The starting design was a nanobody set against a thiol reductase thioredoxin from Flavobacteriales. All structures and binding effects described here are model predictions, and experiments might show something different.

Target: MFVEANADDLKTKIEEHQKVMVQYGATWCGNCKITKPKFKRFSREHEDILFIYVDAEKYPESRQLANVSNLPTFASFKNGKLVEEAQGNKIETIEQVLNAIASN

Starting nanobody: QVQLVESGGGSVQAGGSLRLSCAASGSISSFNELAWFRQAPGKGREGVAVIFNGETYYDAVKGRFTISQDNAKNTLYLQMNSLKPEDTAMYYCAAVKIPPGRKDQGYGARDFYWGQGTQVTVSS

Residues are numbered sequentially along each chain, without an antibody numbering scheme.

The nanobody gathered around the target's Trp28, touching it with framework Phe37, CDR2 Val50, and CDR3 Tyr107 and Phe112. Nearby, its Phe52 lay against the target's Gly30, Asn31 and Ile34, while CDR3 reached the loops around the target's Asn70 and Lys90. Each trial edited the best design so far, called the parent.

## Trial 1: Gln105Ala and Tyr107Lys

With Gln105Ala and Tyr107Lys in CDR3, predicted affinity fell sharply, and no reliable pose emerged. Gln105 had only grazed the target. Tyr107, however, had packed against the target's Trp28 and Asn31 and hydrogen-bonded to the backbone at Gly30 and Leu71. A flexible, charged lysine probably replaced that ring poorly, though the edits were not separated.

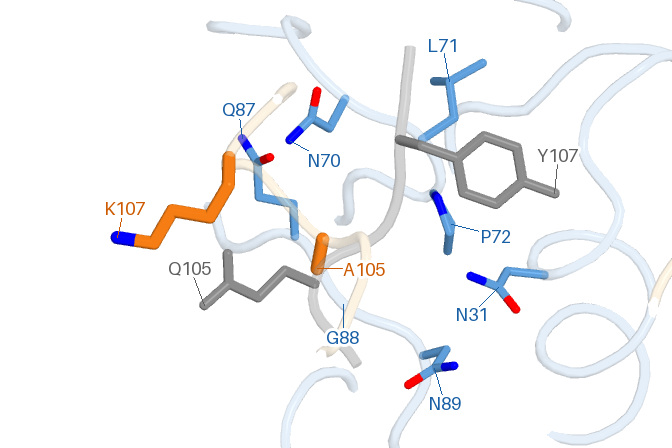
Tyr107Lys and Gln105Ala overlaid on the parent's pose, with old side chains gray, new ones orange, and target residues including Asn31, Asn70 and Leu71 blue. Here and below, any dashes link polar atoms that lie close in one sampled model; the description keeps to bonds found in a majority of the models.

## Trial 2: Lys103Leu

Lys103Leu, alone in CDR3, raised predicted affinity. The lysine had brushed the target's Asn89, whereas the leucine hydrogen-bonded through its backbone to Asn31. Since leucine's side chain cannot form such bonds, it may have helped by shifting how the loop sat. This variant became the parent.

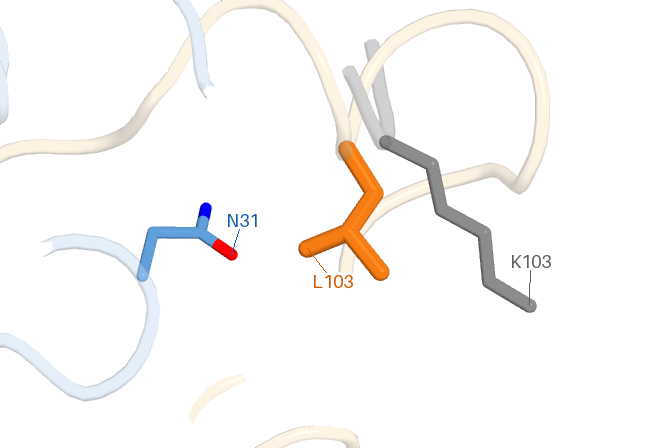
Lys103Leu beside the target's Asn31.

## Trial 3: Glu33Val and Tyr107Asn

Combining Glu33Val in CDR1 with Tyr107Asn brought a large fall in predicted affinity and left the pose uncertain. Both original residues had hydrogen-bonded to the backbone of the target's Gly30. Valine has no polar group to offer, and asparagine lacks tyrosine's reach and broad face, so either could have been responsible.

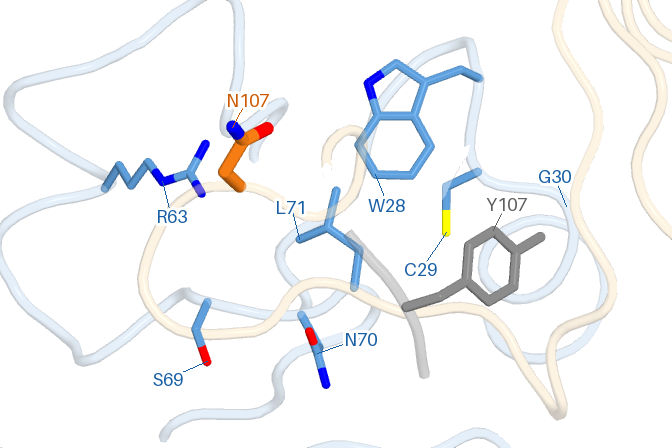
Tyr107Asn overlaid on the parent's pose near the target's Trp28, Gly30 and Leu71.

## Trial 4: Asp59His and Asp104Glu

Predicted affinity rose with Asp59His in CDR2 and Asp104Glu in CDR3. Histidine packed against the target's Thr27, as aspartate had. Glu104 kept a backbone-to-backbone hydrogen bond with the target's Asn89 but lost the packing and salt bridge with Lys90. These contacts do not explain the gain. Both edits were carried forward.

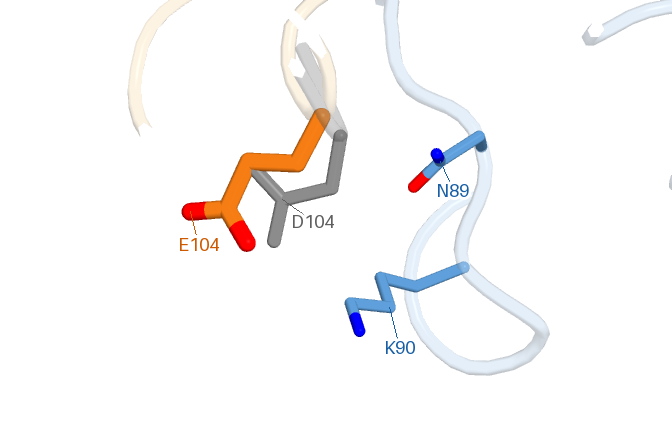
Asp104Glu with the target's Asn89 and Lys90.

## Trial 5: Phe52Leu and Gly106Asp

Phe52Leu in CDR2 and Gly106Asp in CDR3 sent predicted affinity steeply down, with no dependable pose. Leucine may have been unable to cover the target's Gly30, Asn31 and Ile34 as the flat ring had. Gly106 had lain close to the target's Asn70 and Leu71, where a charged side chain might also fit badly.

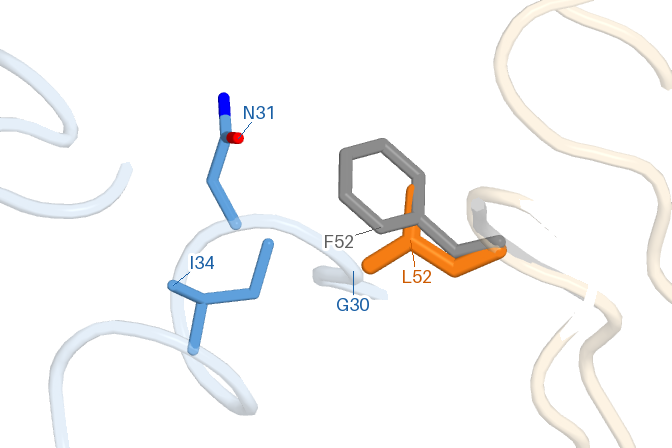
Phe52Leu overlaid on the parent's pose beside the target's Gly30, Asn31 and Ile34.

## Trial 6: Glu104Ser and Tyr107Ser

The CDR3 pair Glu104Ser and Tyr107Ser cut predicted affinity heavily, and the binder could not be placed with confidence. Glu104 had held the target's Asn89 through its backbone, which serine could in principle also do. Losing the Tyr107 ring from the target's Trp28 and Asn31 seemed the likelier cause.

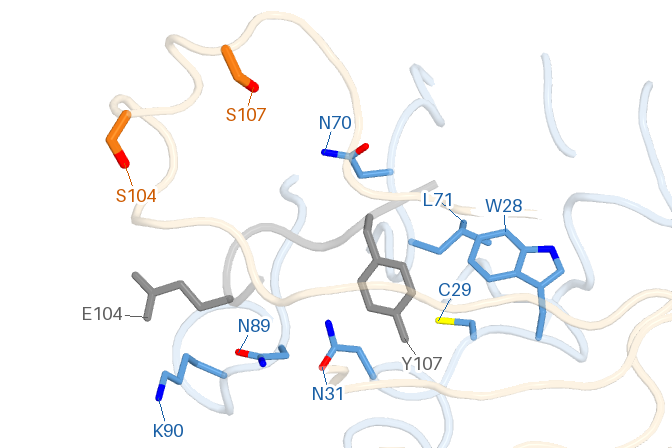
Tyr107Ser and Glu104Ser overlaid on the parent's pose near the target's Trp28, Asn31 and Asn89.

## Trial 7: Tyr107Phe and Phe112Tyr

After Tyr107Phe and Phe112Tyr in CDR3, predicted affinity was far lower and the pose unresolved. Both rings had packed against the target's Trp28, and the edits merely moved a hydroxyl between them. Position 107 may have needed it to bond with the target's Gly30 backbone, or position 112 may have had no place for a polar group.

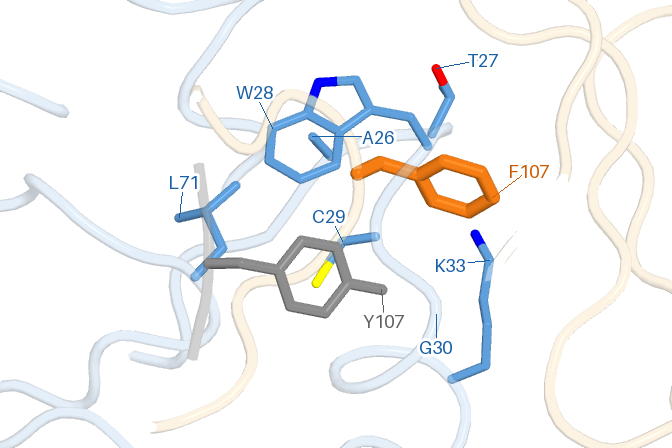
Tyr107Phe overlaid on the parent's pose near the target's Trp28, Gly30 and Leu71.

## Trial 8: Gly106Ala and Gly108Phe

Gly106Ala and Gly108Phe, flanking the binder's Tyr107, lowered predicted affinity greatly. Phe108 gained packing against the target's Trp28 and Arg63, while Ala106 kept only a light touch on Asn70. The added packing did not account for the outcome. Perhaps the bulky ring, or the loss of glycine's flexibility at 106, strained the loop.

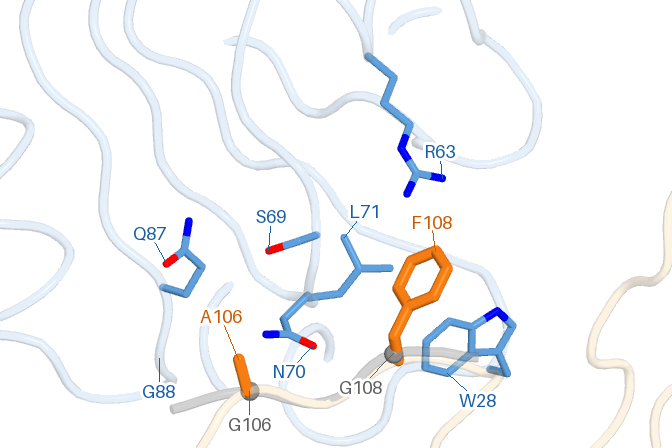
Gly108Phe and Gly106Ala among the target's Trp28, Arg63 and Asn70.

## Trial 9: Val50His and His59Ser

A steep fall in predicted affinity followed Val50His and His59Ser in CDR2. His50 still packed against the target's Trp28 and added a hydrogen bond to its backbone. But Ser59 hardly reached the target's Thr27, and the binder's framework Gly47 lost its backbone hydrogen bond to that residue. The looser hold on Thr27 may have outweighed the new bond.

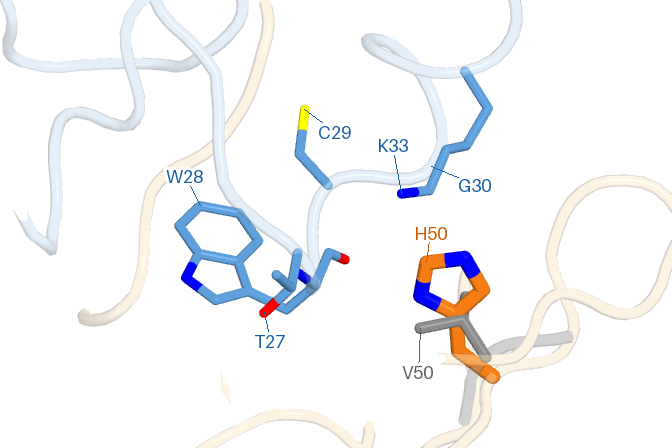
Val50His near the target's Thr27, Trp28 and Lys33.

## Trial 10: Phe52Tyr and Glu104Thr

Phe52Tyr with Glu104Thr dropped predicted affinity a long way and yielded no trustworthy pose. Tyrosine retained the kind of ring that had covered the target's Gly30, Asn31 and Ile34. Threonine, which branches near the backbone, might have disturbed the bond from position 104 to the target's Asn89, but this trial could not assign the loss.

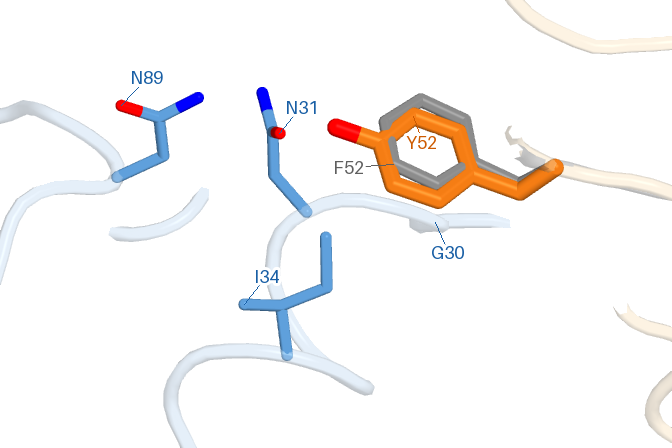
Phe52Tyr overlaid on the parent's pose near the target's Gly30, Asn31 and Ile34.

## Trial 11: Phe52Leu and Tyr107Asp

Predicted affinity plunged with Phe52Leu and Tyr107Asp, and no clear pose remained. Together the edits removed the rings that had packed around the target's Gly30 and Asn31. Aspartate would also bring a negative charge near backbone carbonyls, probably a poor match.

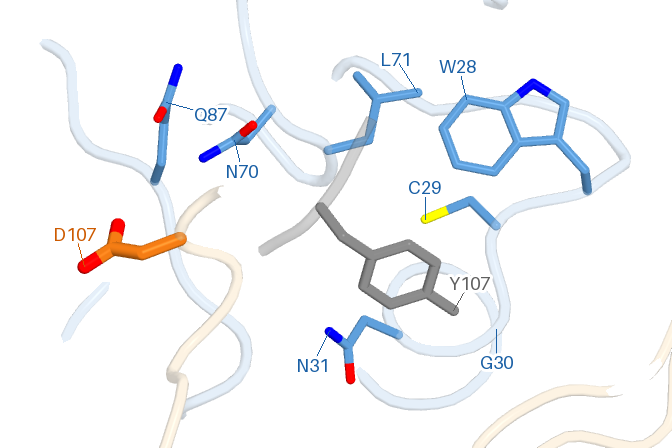
Tyr107Asp overlaid on the parent's pose near the target's Trp28, Gly30 and Asn31.

## Trial 12: Tyr57Ser and Gly106Trp

Tyr57Ser in CDR2 and Gly106Trp in CDR3 produced a large decline in predicted affinity, without a settled pose. Serine was probably too short to replace Tyr57 against the target's Lys33. Tryptophan, meanwhile, put the largest side chain where glycine had passed close to the target's Asn31, Asn70 and Leu71, risking crowding.

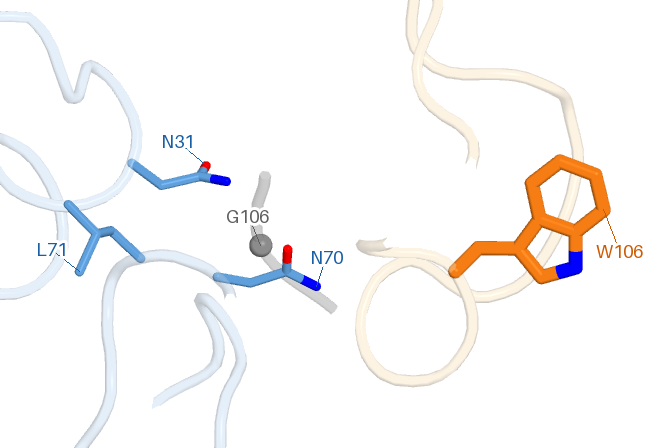
Gly106Trp overlaid on the parent's pose beside the target's Asn31, Asn70 and Leu71.

## Trial 13: Val50Ser

On its own, Val50Ser made predicted affinity fall sharply. Valine had packed against the target's Trp28, while serine only skimmed Lys33. The binder's Tyr107 also stopped packing against the target's Asn31. New packing from the binder's Ala109 onto Trp28 and Glu104 onto Lys90 did not compensate, suggesting that a nonpolar side chain at 50 mattered.

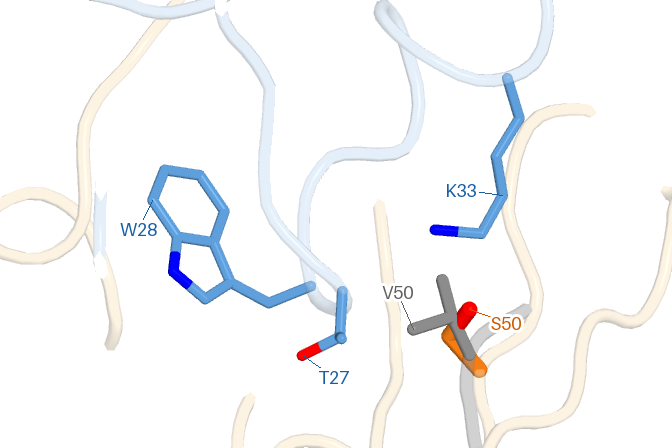
Val50Ser with the target's Thr27, Trp28 and Lys33.

## Trial 14: Phe52Leu and Leu103Ser

Pairing Phe52Leu with Leu103Ser left predicted affinity much lower and the pose in doubt. Both positions had engaged the target's Asn31, one by ring packing and the other by a backbone hydrogen bond. Leu52 had now accompanied large losses with several different partners, which cast suspicion on it without isolating it.

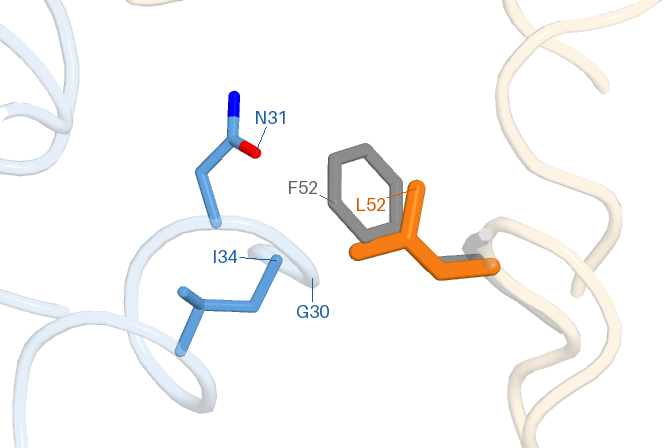
Phe52Leu near the target's Gly30, Asn31 and Ile34.

## Trial 15: Phe52Tyr and Leu103Tyr

Phe52Tyr and Leu103Tyr together lowered predicted affinity. Tyr52 preserved the old packing and added a hydrogen bond to the target's Asn31. The binder's Tyr107 gained a bond to that residue's backbone, and Ala109 packed against the target's Trp28. Tyr103, however, lost the backbone bond to Asn31, making it the more plausible source of the decline.

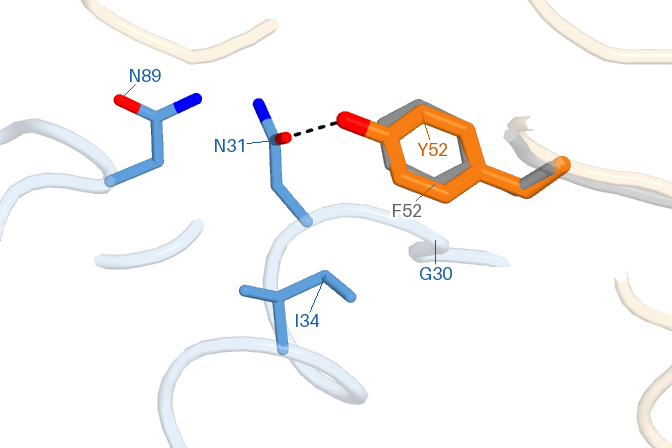
Phe52Tyr beside the target's Gly30, Asn31 and Ile34.

## Trial 16: Glu104Asp and Tyr107Gly

With Glu104Asp and Tyr107Gly, predicted affinity fell far below the parent's, and no convincing pose was found. Aspartate at 104 had been compatible with a bound pose in earlier parents. That pointed toward Gly107, which left no side chain to meet the target's Trp28, Gly30 and Asn31.

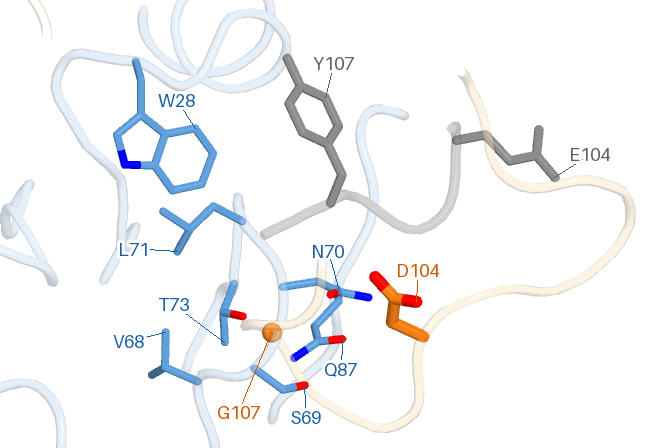
Tyr107Gly and Glu104Asp overlaid on the parent's pose near the target's Trp28, Asn70 and Leu71.

## Trial 17: Phe52Tyr and Ala109Leu

Phe52Tyr and the CDR3 edit Ala109Leu lifted predicted affinity. Tyr52 again kept its packing and hydrogen-bonded to the target's Asn31, and the binder's Tyr107 again bonded to that residue's backbone, this time with Leu103 retained. Leu109 packed against the target's Trp28, which alanine had scarcely reached. Either edit could have contributed, and both entered the parent.

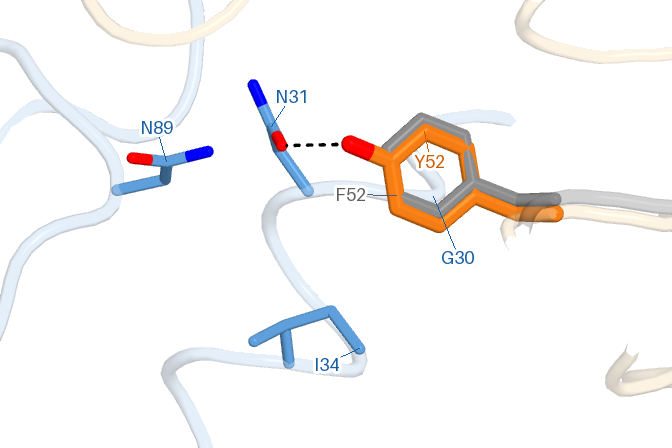
Phe52Tyr against the target's Gly30, Asn31 and Ile34.

## Trial 18: Tyr52Ile and Phe112Tyr

Tyr52Ile and Phe112Tyr drove predicted affinity down steeply, leaving no reliable pose. Isoleucine offered neither a ring to cover the target's Gly30 and Ile34 nor a hydroxyl for Asn31. Tyr112, beside the target's Trp28, had also featured in trial 7, so it remained a suspect too.

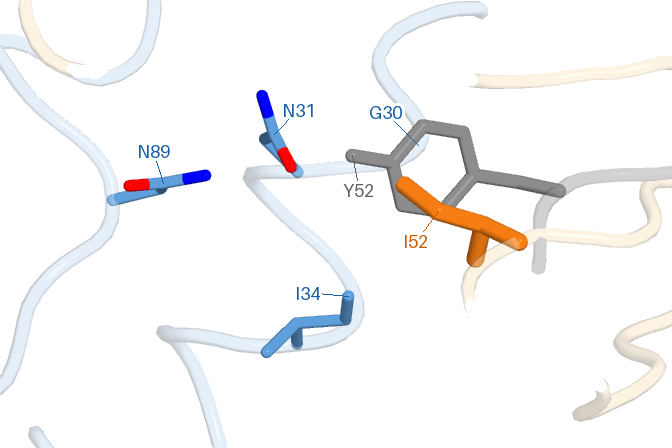
Tyr52Ile near the target's Gly30, Asn31 and Ile34.

## Trial 19: Gly108Asn and Arg110Asn

Gly108Asn and Arg110Asn in CDR3 brought a rise in predicted affinity. Where glycine had made only glancing contact, Asn108 hydrogen-bonded to the target's Asn70 and the backbone of Ser69. The binder's Arg110 had bonded to those residues in the starting design, but by now position 110 made no lasting contact, before or after the edit. The small amide at 108 probably suited this polar loop, although it was not tested alone. Both edits were kept.

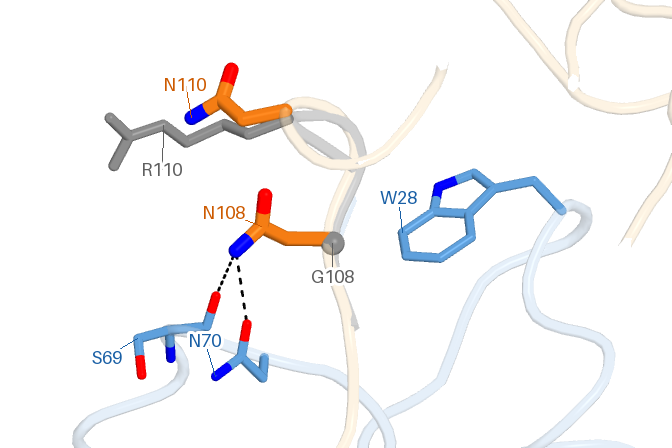
Gly108Asn and Arg110Asn with the target's Trp28, Ser69 and Asn70.

## The best design and what the target favors

Trial 19 gave the best design, with a confidently modelled interface and predicted affinity far above the start. It carried Phe52Tyr, Asp59His, Lys103Leu, Asp104Glu, Gly108Asn, Ala109Leu and Arg110Asn.

Final nanobody: QVQLVESGGGSVQAGGSLRLSCAASGSISSFNELAWFRQAPGKGREGVAVIYNGETYYHAVKGRFTISQDNAKNTLYLQMNSLKPEDTAMYYCAAVKIPPGRLEQGYNLNDFYWGQGTQVTVSS

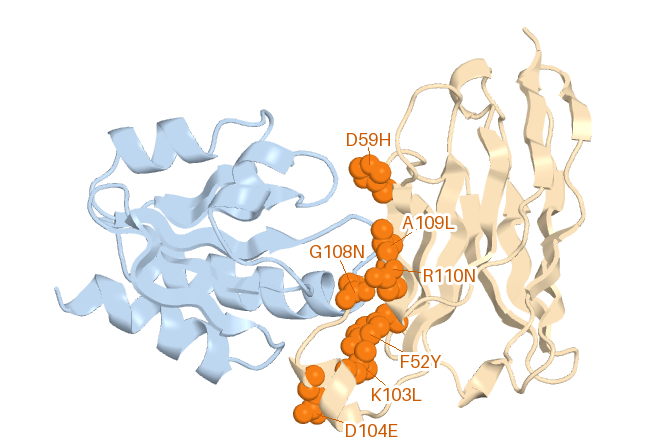
The final complex, with the target pale blue, the binder pale orange, and side chains that differ from the start as orange spheres.

The predictions favored surrounding the target's Trp28 with nonpolar and aromatic side chains: the binder's Phe37, Val50, Tyr107, Leu109 and Phe112. Tyr107 appeared central, since it also bonded to the target's backbone at Gly30, Asn31 and Leu71. Every variant replacing it fared far worse, though each carried a second edit.

Around that core, they favored an aromatic ring at binder position 52, with tyrosine able to bond to the target's Asn31, and a small polar amide at 108 facing Ser69 and Asn70. Leu103 supplied a backbone bond to Asn31, while Glu104 held Asn89 and, in the final model, formed a salt bridge with Lys90. The binder's Glu33 bonded to the target's Gly30, Tyr57 covered Lys33, and Gly47 and His59 held Thr27.

The clearest thing to avoid was a small polar side chain at binder position 50. On the weaker evidence of paired edits, the predictions also argued against losing the ring at 52, replacing Gly106, placing a bulky ring at 103 or 108, and adding a hydroxyl at 112.